Engineer: The target is a thioredoxin from Actinomycetota: MIELDAGTFEAAISDGPLLVDFWAPWCRPCKALEPILAELEATVPVAKLNVDDHPGLAARFDVLSIPTVTLFANGEPVSSLLGIRPKAHFTDWLTEVLPAAQVDADS

The starting antibody Fv is: VH: QVQLVQSGAEVKKPGASVKVSCKASGYTATRLFDHWVRQAPGQGLEWMGEINHPNDTRNYNEKFNTRVTMTRDTSTSTVYMELSSLRSEDTAVYYCVLIDGDEDEDEDDYWGQGTTVTVSS VL: DIQLTQSPSFLSASVGDRVTITCSASTSDLDLEWYQQKPGKAPKLLIYTADFLASGVPSRFSGSGSGTEFTLTISSLQPEDFATYYCHQRLLRPRTFGQGTKLEIK

This is the structural model for those sequences.
């Protein structure tokens, strides 16, 4: 799982679909979510962004609480889930939103 | 072993201010998050606000926003909570709480011993 | 603000009993924690992220729940478990606590 920063973020979200995990080290549910997101990497690329190190990026995408997982495609946020959820909730969510995010994408 | 030691009990009159200190020892991490919780006699717990150490961001409960100020001194590993314009309903035990975000797999938080603030006319 | 309502507010039980305390939230998908507090002491974290045990917490404690309904279970009550228990959410600001459940010996 790739960790993004201000220099790599724009390029990472500009290609095909990408899940971005907005997290911080003090956030217990953020750490607990990591194994779930690792399993989702089989379905869609996953990266993470430390909001303590990059508060400007978090604010730009309206990340007011963590964890927030945002699906990006073609440089734009497609959909977000707030808070920790069971893996099944993420897979159901991706089934719903990922087809639209993959328009003209080469995964 | 991480320890949080708070300043001693305070007795104040309405309208005064109190500044409670909380000194952390036994840790070296810079990925820390502090918050403060109070408990009035015979009552439940109430969140007052927080400091995010890495970016120095502070968020206060709107109930206290104009009366509470949280500051820190990184050279002494000490955080402070100041409550101004004290009222009798501010009589409570005040706790500092530290969340250590280090790579340690063990998740826990650390609580200070509490500081009793009594506001009486 | 997010309201957390605990049930029951007071519970009397015997050593060895199975005890369940619930926390009902005014909004869903919270980052829910459970704390134990004994008189004159600071609260102690028991459960984080709804169902993870904090470091050093006995396995007789467990958490469960999702959406708006969460539970704390003590599978076999021990003498040291008589305390007040609080649920707490840290997803949205202001962070909030339930009103507490006092667990006393029968």
């Amino acid at each position: 799982m790739i960790e993004l920063d201000a220099g790599t973020f724009e390029a990472a979200i500009s290609d095909g679909p990408l899940l971005v995990d907005f997290w911080a080290p003090w956030c217990r549910p953020c750490k607990a979510l990591e194994p779930i997101l690792a399993e989702l990497e089989a379905t869609v690329p996953v990266a993470k962004l430390n909001v303590d190190d990059h508060p400007g990026l978090a604010a730009r995408f309206d990340v007011l609480s963590i964890p927030t997982v945002t699906l990006f495609a073609n440089g734009e946020p497609v959909s977000s889930l707030l808070g920790i959820r069971p893996k099944a909730h993420f897979t159901d969510w991706l089934t719903e939103v990922l087809p639209a995010a993959q328009v003209d994408a080469d995964s | 072993q991480v320890q949080l030691v708070q300043s001693g009990a305070e007795v104040k009159k309405p309208g005064a201010s109190v500044k409670v200190s909380c000194k952390a020892s036994g840790y070296t991490a810079t990925r820390l998050f502090d918050h403060w919780v109070r408990q009035a006699p015979g009552q439940g717990l109430e969140w007052m606000g927080e400091i995010n150490h890495p970016n120095d961001t502070r968020n206060y409960n709107e109930k206290f926003n104009t009366r509470v100020t949280m500051t820190r001194d990184t050279s002494t590993s000490t955080v402070y909570m100041e409550l101004s314009s004290l009222r009798s309903e501010d009589t409570a035990v005040y706790y500092c709480v530290l969340i250590d975000g280090d790579e340690d797999e063990d998740e826990d938080d650390y609580w200070g011993q509490g500081t009793t603030v009594t506001v009486s006319s | 603000d997010i309201q957390l309502t605990q049930s029951p507010s007071f519970l009397s039980a015997s050593v060895g009993d199975r005890v369940t305390i619930t926390c009902s939230a005014s909004t869903s998908d919270l980052d829910l924690e459970w704390y134990q507090q004994k008189p004159g002491k600071a609260p102690k974290l028991l459960i984080y992220t709804a169902d993870f045990l904090a470091s050093g917490v006995p396995s007789r404690f467990s958490g469960s729940g999702s959406g708006t309904e969460f539970t704390l279970t003590i599978s076999s009550l021990q003498p040291e478990d008589f305390a007040t228990y609080y649920c707490h959410q840290r997803l949205l600001r202001p962070r909030t606590f339930g009103q507490g459940t006092k667990l006393e010996i029968k």

How does it sit?

Analyst: Nothing here is measured in a lab; structures and outcomes alike come from computer prediction. Numbering is sequential along each chain, with H: for heavy, L: for light and no prefix for target residues.

The heavy chain covers the loop around Trp26, with H:Phe33 and H:Ile99 against that ring, and also reaches Asp52. Helical Arg28 pairs with H:Asp109 and L:Glu33. The light chain extends over Pro29 and Ala32 to Leu64, Ser65 and the stretch from Leu82 to Arg85.

Engineer: H:Glu107, in CDR-H3, forms a salt bridge with Lys31. What does H:E107L do?

Analyst: Computed binding goes up, and this variant becomes the parent. The leucine lies against Trp26, Arg28 and Lys31. An aromatic ring and the carbon stems of two basic residues offer a greasy surface, and covering it is probably worth more than the charge pair.

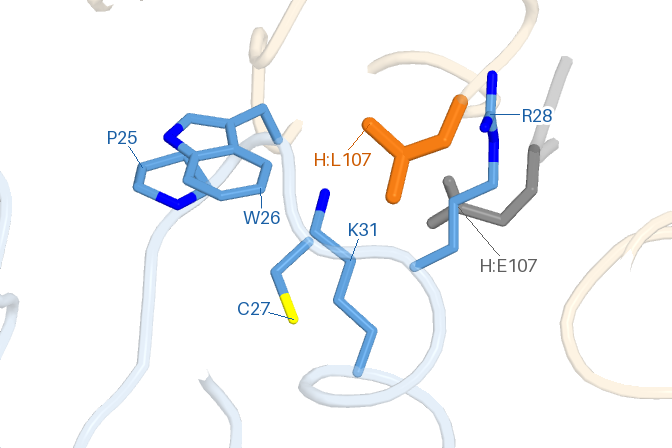
H:E107L beside target Trp26, Arg28 and Lys31, with the old side chain gray, the new one orange and target residues blue. Dashes in these pictures mark polar contacts in a single prediction; a bond that most other predictions lack is treated as absent in the text.

Engineer: What about L:L30F with L:R93L? L:Leu30 in CDR-L1 only grazes Ile84, while L:Arg93 in CDR-L3 hydrogen-bonds to the Leu64 backbone.

Analyst: Predicted binding is reduced, so the parent stays. The phenylalanine settles against Ile84, Arg85 and Pro86, but L:Leu93 cannot make the arginine's hydrogen bond, and L:Asp29 loses its contact with Arg85. Those losses may outweigh the new packing, though the two substitutions cannot be judged separately.

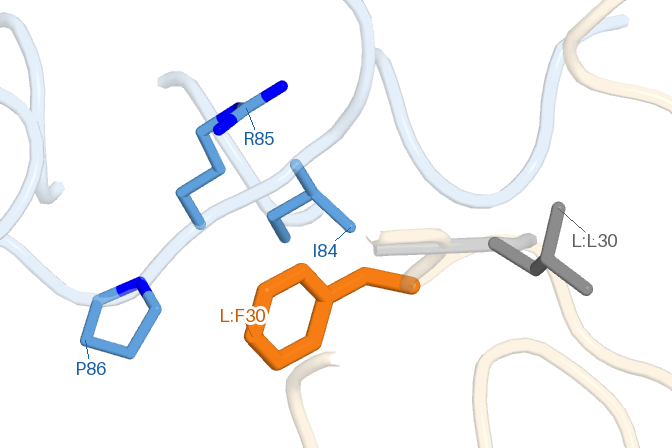
L:L30F with target Ile84, Arg85 and Pro86.

Engineer: H:Phe33 in CDR-H1 rests on Trp26. L:Leu91 in CDR-L3 touches Leu82 and Gly83 and makes a backbone hydrogen bond with Ser65. How do H:F33L and L:L91T fare together?

Analyst: Computed binding goes down, and neither is kept. H:Leu33 finds no lasting contact, L:Thr91 merely brushes Ser65, and the bond from L:Arg93 to Leu64 disappears. Both side chains shrink, plausibly loosening two separate patches.

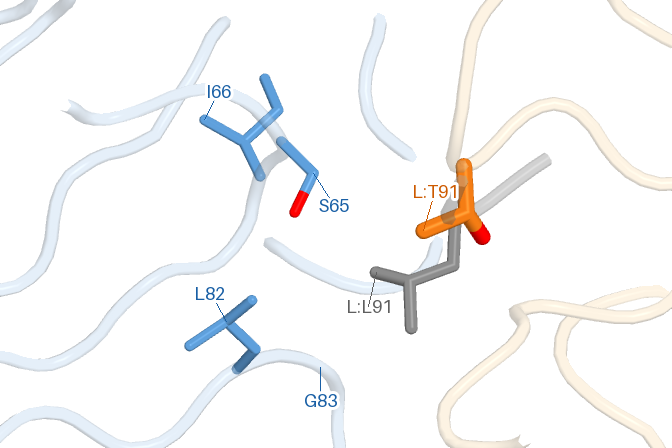
L:L91T with target Ser65, Ile66, Leu82 and Gly83.

Engineer: L:Arg90, also in CDR-L3, sits close to the likewise positive Arg28. What happens with L:R90Q?

Analyst: This one improves predicted binding and joins the parent. The glutamine makes no stable contact with the target, so the likely benefit is relief of repulsion. A residue can matter through its charge without gripping anything.

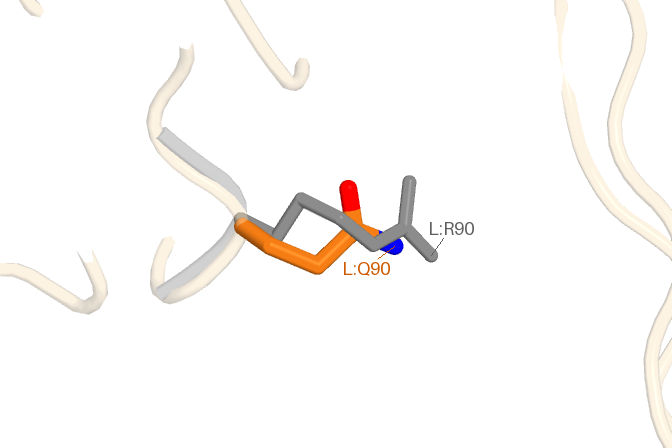
L:R90Q, with no target residue near enough to draw.

Engineer: And L:T49V in CDR-L2, where the threonine lies on Pro29 and Ile84?

Analyst: Predicted binding is essentially unchanged, and the parent keeps threonine. Valine holds both contacts and adds Ala32. Trading a hydroxyl for a methyl preserves the branched shape, which seems to be enough for this nonpolar spot.

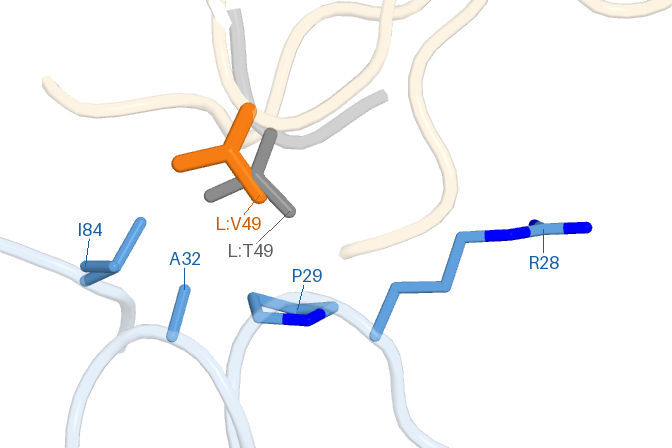
L:T49V with target Arg28, Pro29, Ala32 and Ile84.

Engineer: What does L:L91Q do by itself? The leucine has its backbone bond to Ser65 and packs against Ser65, Leu82 and Gly83.

Analyst: It lowers computed binding, so leucine stays. Glutamine hydrogen-bonds to the Ile66 backbone in place of those contacts. The new bond apparently does not repay the loss of nonpolar packing and the link to Ser65.

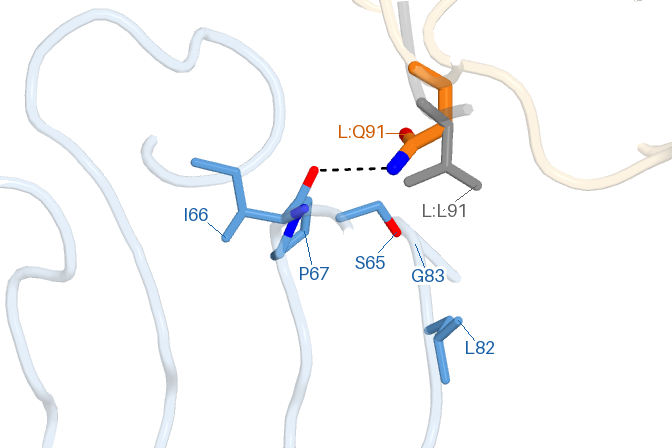
L:L91Q with target Ser65, Ile66, Pro67, Leu82 and Gly83.

Engineer: L:Asp29 in CDR-L1 leans on Arg85 and forms a salt bridge with it. How about L:D29I?

Analyst: Computed binding goes down sharply, and the parent stands. The variant cannot be placed on the target with confidence, so there are no new contacts to trust. Isoleucine removes the charge and might also disturb the loop, so the salt bridge need not be the explanation.

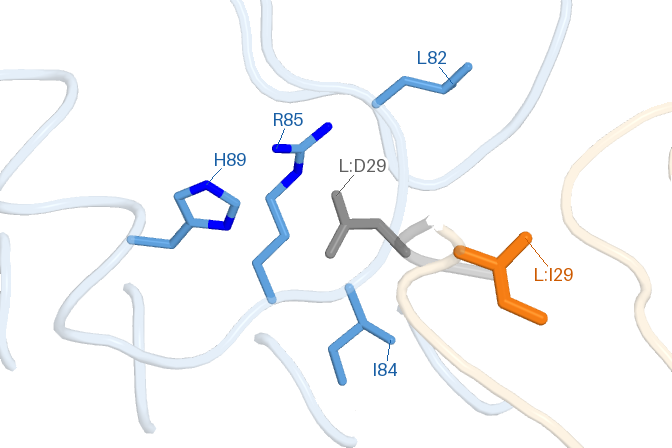
L:D29I, with the variant laid onto the earlier design's pose, beside target Leu82, Ile84, Arg85 and His89.

Engineer: Take L:L30Y together with L:T49V. In the parent, L:Leu30 has no consistent target contact, and L:Thr49 touches Pro29 and Ile84.

Analyst: Predicted binding is improved, and both substitutions carry forward. The tyrosine spreads across Ile84, Arg85, Pro86 and His89, while valine again adds Ala32. Farther away, H:Arg31 gains packing on Pro25 and a salt bridge with Asp53. L:Leu91 lets go of Gly83 and L:Asp29 of Arg85, so that salt bridge is dispensable here.

Since valine alone made little difference to the same parent, the tyrosine probably drives the gain, perhaps with valine's help. Its broad ring seems to suit this loop and the adjoining helix. Phenylalanine also reached the loop, but came with L:R93L, so the two rings cannot be compared fairly.

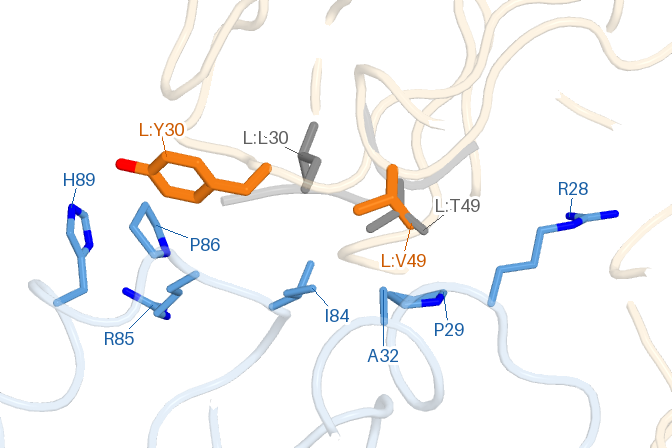
L:T49V and L:L30Y with target Pro29, Ala32, Ile84, Arg85, Pro86 and His89.

Engineer: H:Gly101 in CDR-H3 lightly touches Pro25, Trp26 and Lys31. What comes of H:G101R?

Analyst: The result is reduced predicted binding, and glycine is retained. Arginine hydrogen-bonds to the Pro25 backbone, but H:Arg31 loses Pro25 and Asp53, and H:Asn55 loses a hydrogen bond to the Asp52 backbone. The long, positive side chain may displace its neighbours, gaining a bond at their expense.

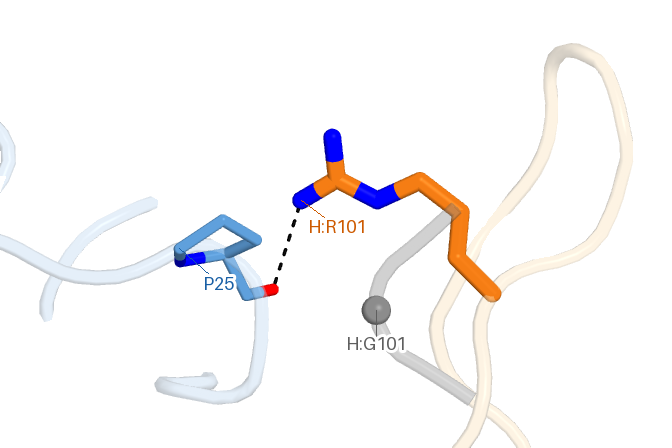
H:G101R beside target Pro25, with the old binder laid onto the new pose.

Engineer: Neither H:Asp102 in CDR-H3 nor L:Pro94 in CDR-L3 holds on to the target. What about H:D102E plus L:P94S?

Analyst: Computed binding drops a long way, and the pair is left out. The new residues make no lasting contact either. Elsewhere, H:Asn55 leaves Pro55, L:Tyr30 leaves His89, and H:Glu103 loses its backbone hydrogen bond with Lys31. Altered loop shape could be responsible, since proline restrains a backbone, but the contacts do not single out either substitution.

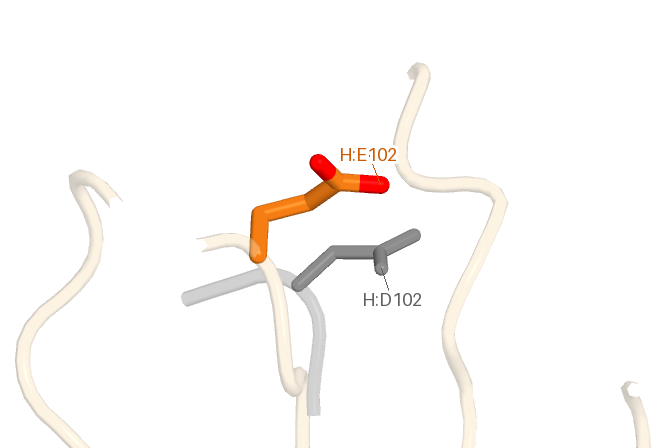
H:D102E, with no target residue within drawing range.

Engineer: L:Leu92 in CDR-L3 packs against Leu82. What is the effect of L:L92G?

Analyst: Predicted binding is greatly reduced, so the parent is unchanged. Glycine has no steady hold on the target, and the bond between H:Glu103 and Lys31 goes too. Removing the side chain likely uncovers the hydrophobic strand residue Leu82 and may make the loop floppier.

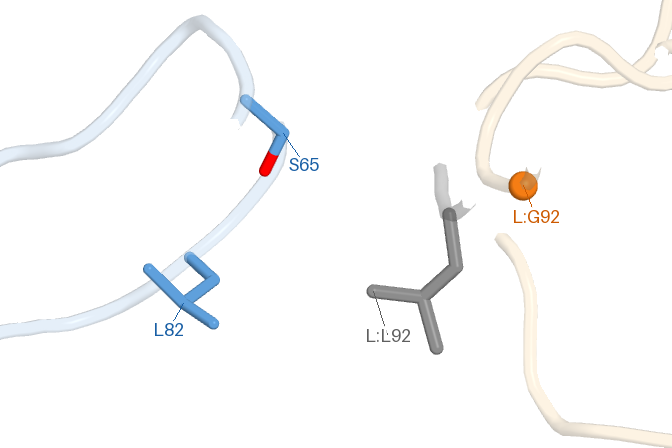
L:L92G with target Ser65 and Leu82.

Engineer: H:Asp100 in CDR-H3 has no regular target partner. Does H:D100Y change anything?

Analyst: Down goes computed binding, and aspartate remains. The tyrosine finds no partner either. H:Leu107 picks up Pro25, but H:Arg31 loses Pro25 and Asp53, and H:Asn55 loses Pro55. The effect looks indirect, perhaps a rearrangement of the heavy-chain loops around the bulky ring.

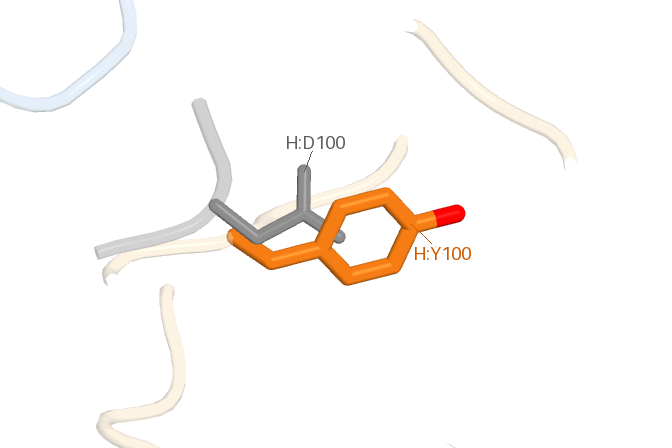
H:D100Y, with no target residue close enough to show.

Engineer: How does L:L91Q behave in the present parent, where the leucine touches Leu82 and keeps its backbone bond to Ser65?

Analyst: Predicted binding is reduced here too, and it is not adopted. Glutamine only skims Gly83 and Ile84. L:Asp31 gains Ile84 as L:Val49 loses it, while H:Asn55 and H:Glu103 lose their bonds to Asp52 and Lys31. Seeing a decline in two backgrounds suggests that leucine fits this site better than a polar amide.

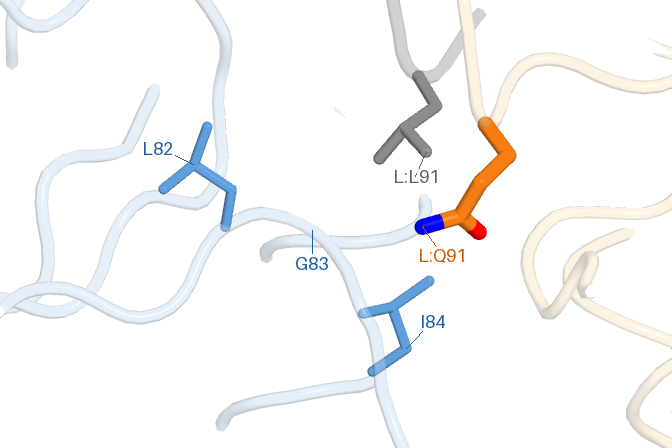
L:L91Q with target Leu82, Gly83 and Ile84.

Engineer: And H:F33L combined with L:L91Q? The old residues contact Trp26, and Ser65 and Leu82, respectively.

Analyst: Computed binding falls, leaving the parent in place. This time H:Leu33 does reach Trp26, but L:Gln91 makes only glancing contact with Leu82, Gly83 and Ile84, and H:Glu103 loses its bond with Lys31. The glutamine is already unfavorable alone, so the effect of H:F33L remains unclear.

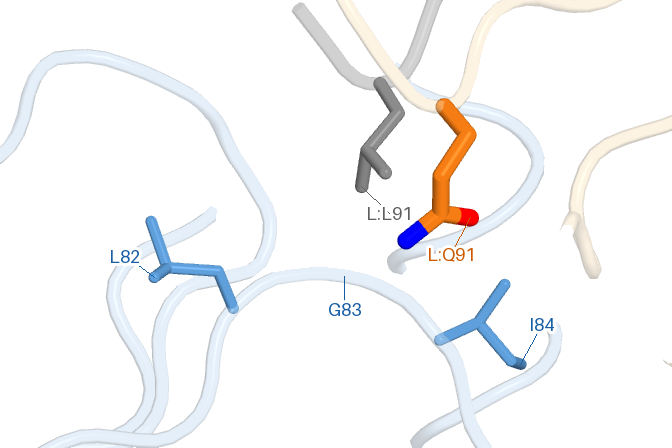
L:L91Q, from the variant with H:F33L, beside target Leu82, Gly83 and Ile84.

Engineer: What about H:I99Q with L:L91Q? H:Ile99 in CDR-H3 sits against Trp26, and L:Leu91 against Ser65 and Leu82.

Analyst: The pair reduces predicted binding and is set aside. H:Gln99 shifts to Arg28, and L:Gln91 just brushes Ile84. CDR-H3 appears to rearrange: H:Asp102 gains a backbone bond with Lys31, and H:Glu103 meets Trp23 but approaches the like-charged Glu3. H:Asn55 loses Asp52 and Pro55, and H:Leu107 loses a backbone bond with Arg28. Less cover on Trp26 may contribute, but L:L91Q could account for the decline by itself.

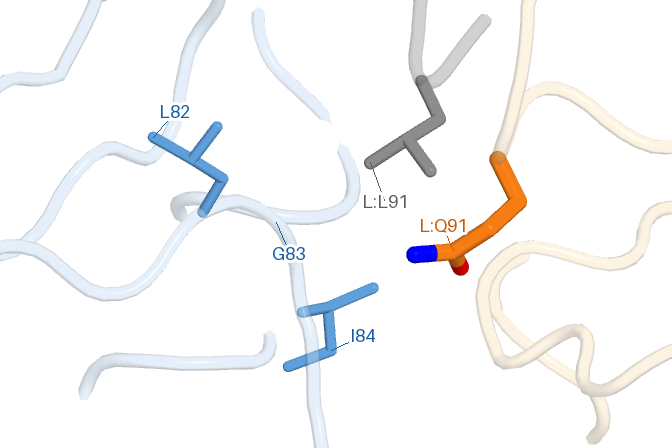
L:L91Q, from the variant with H:I99Q, beside target Leu82, Gly83 and Ile84.

Engineer: Which design comes out best overall?

Analyst: The one carrying H:E107L, L:R90Q, L:L30Y and L:T49V. Its predicted binding is far above that of the start, and its modelled interface is confident.

Its sequence is: VH: QVQLVQSGAEVKKPGASVKVSCKASGYTATRLFDHWVRQAPGQGLEWMGEINHPNDTRNYNEKFNTRVTMTRDTSTSTVYMELSSLRSEDTAVYYCVLIDGDEDEDLDDYWGQGTTVTVSS VL: DIQLTQSPSFLSASVGDRVTITCSASTSDYDLEWYQQKPGKAPKLLIYVADFLASGVPSRFSGSGSGTEFTLTISSLQPEDFATYYCHQQLLRPRTFGQGTKLEIK

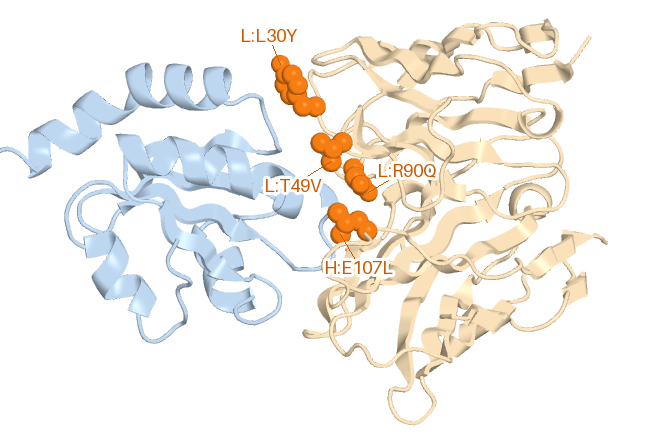
The whole final complex, with the target pale blue, the binder pale orange and side chains that differ from the start as orange spheres.

Engineer: So what does this target want from a binder?

Analyst: The predictions favor nonpolar cover around Trp26, Arg28 and Lys31, supplied by H:Leu107 alongside H:Phe33 and H:Ile99, though those two are never changed alone. Arg28 is best met by acids such as H:Asp109 and L:Glu33, with a neutral residue at L:90.

On the light chain, they favor leucines at L:91 and L:92 against Leu82, tyrosine at L:30 across Ile84 to His89, and a small branched residue at L:49. Hydrogen bonds from L:Leu91 to Ser65, L:Arg93 to Leu64 and CDR-H2 to Asp52 round out the interface.

They disfavor positive charge at L:90 near Arg28, polar or missing side chains against Leu82, isoleucine at L:29, and bulky replacements at H:100 or H:101. Loop residues with no target contact also call for caution, since changing them can cost contacts elsewhere.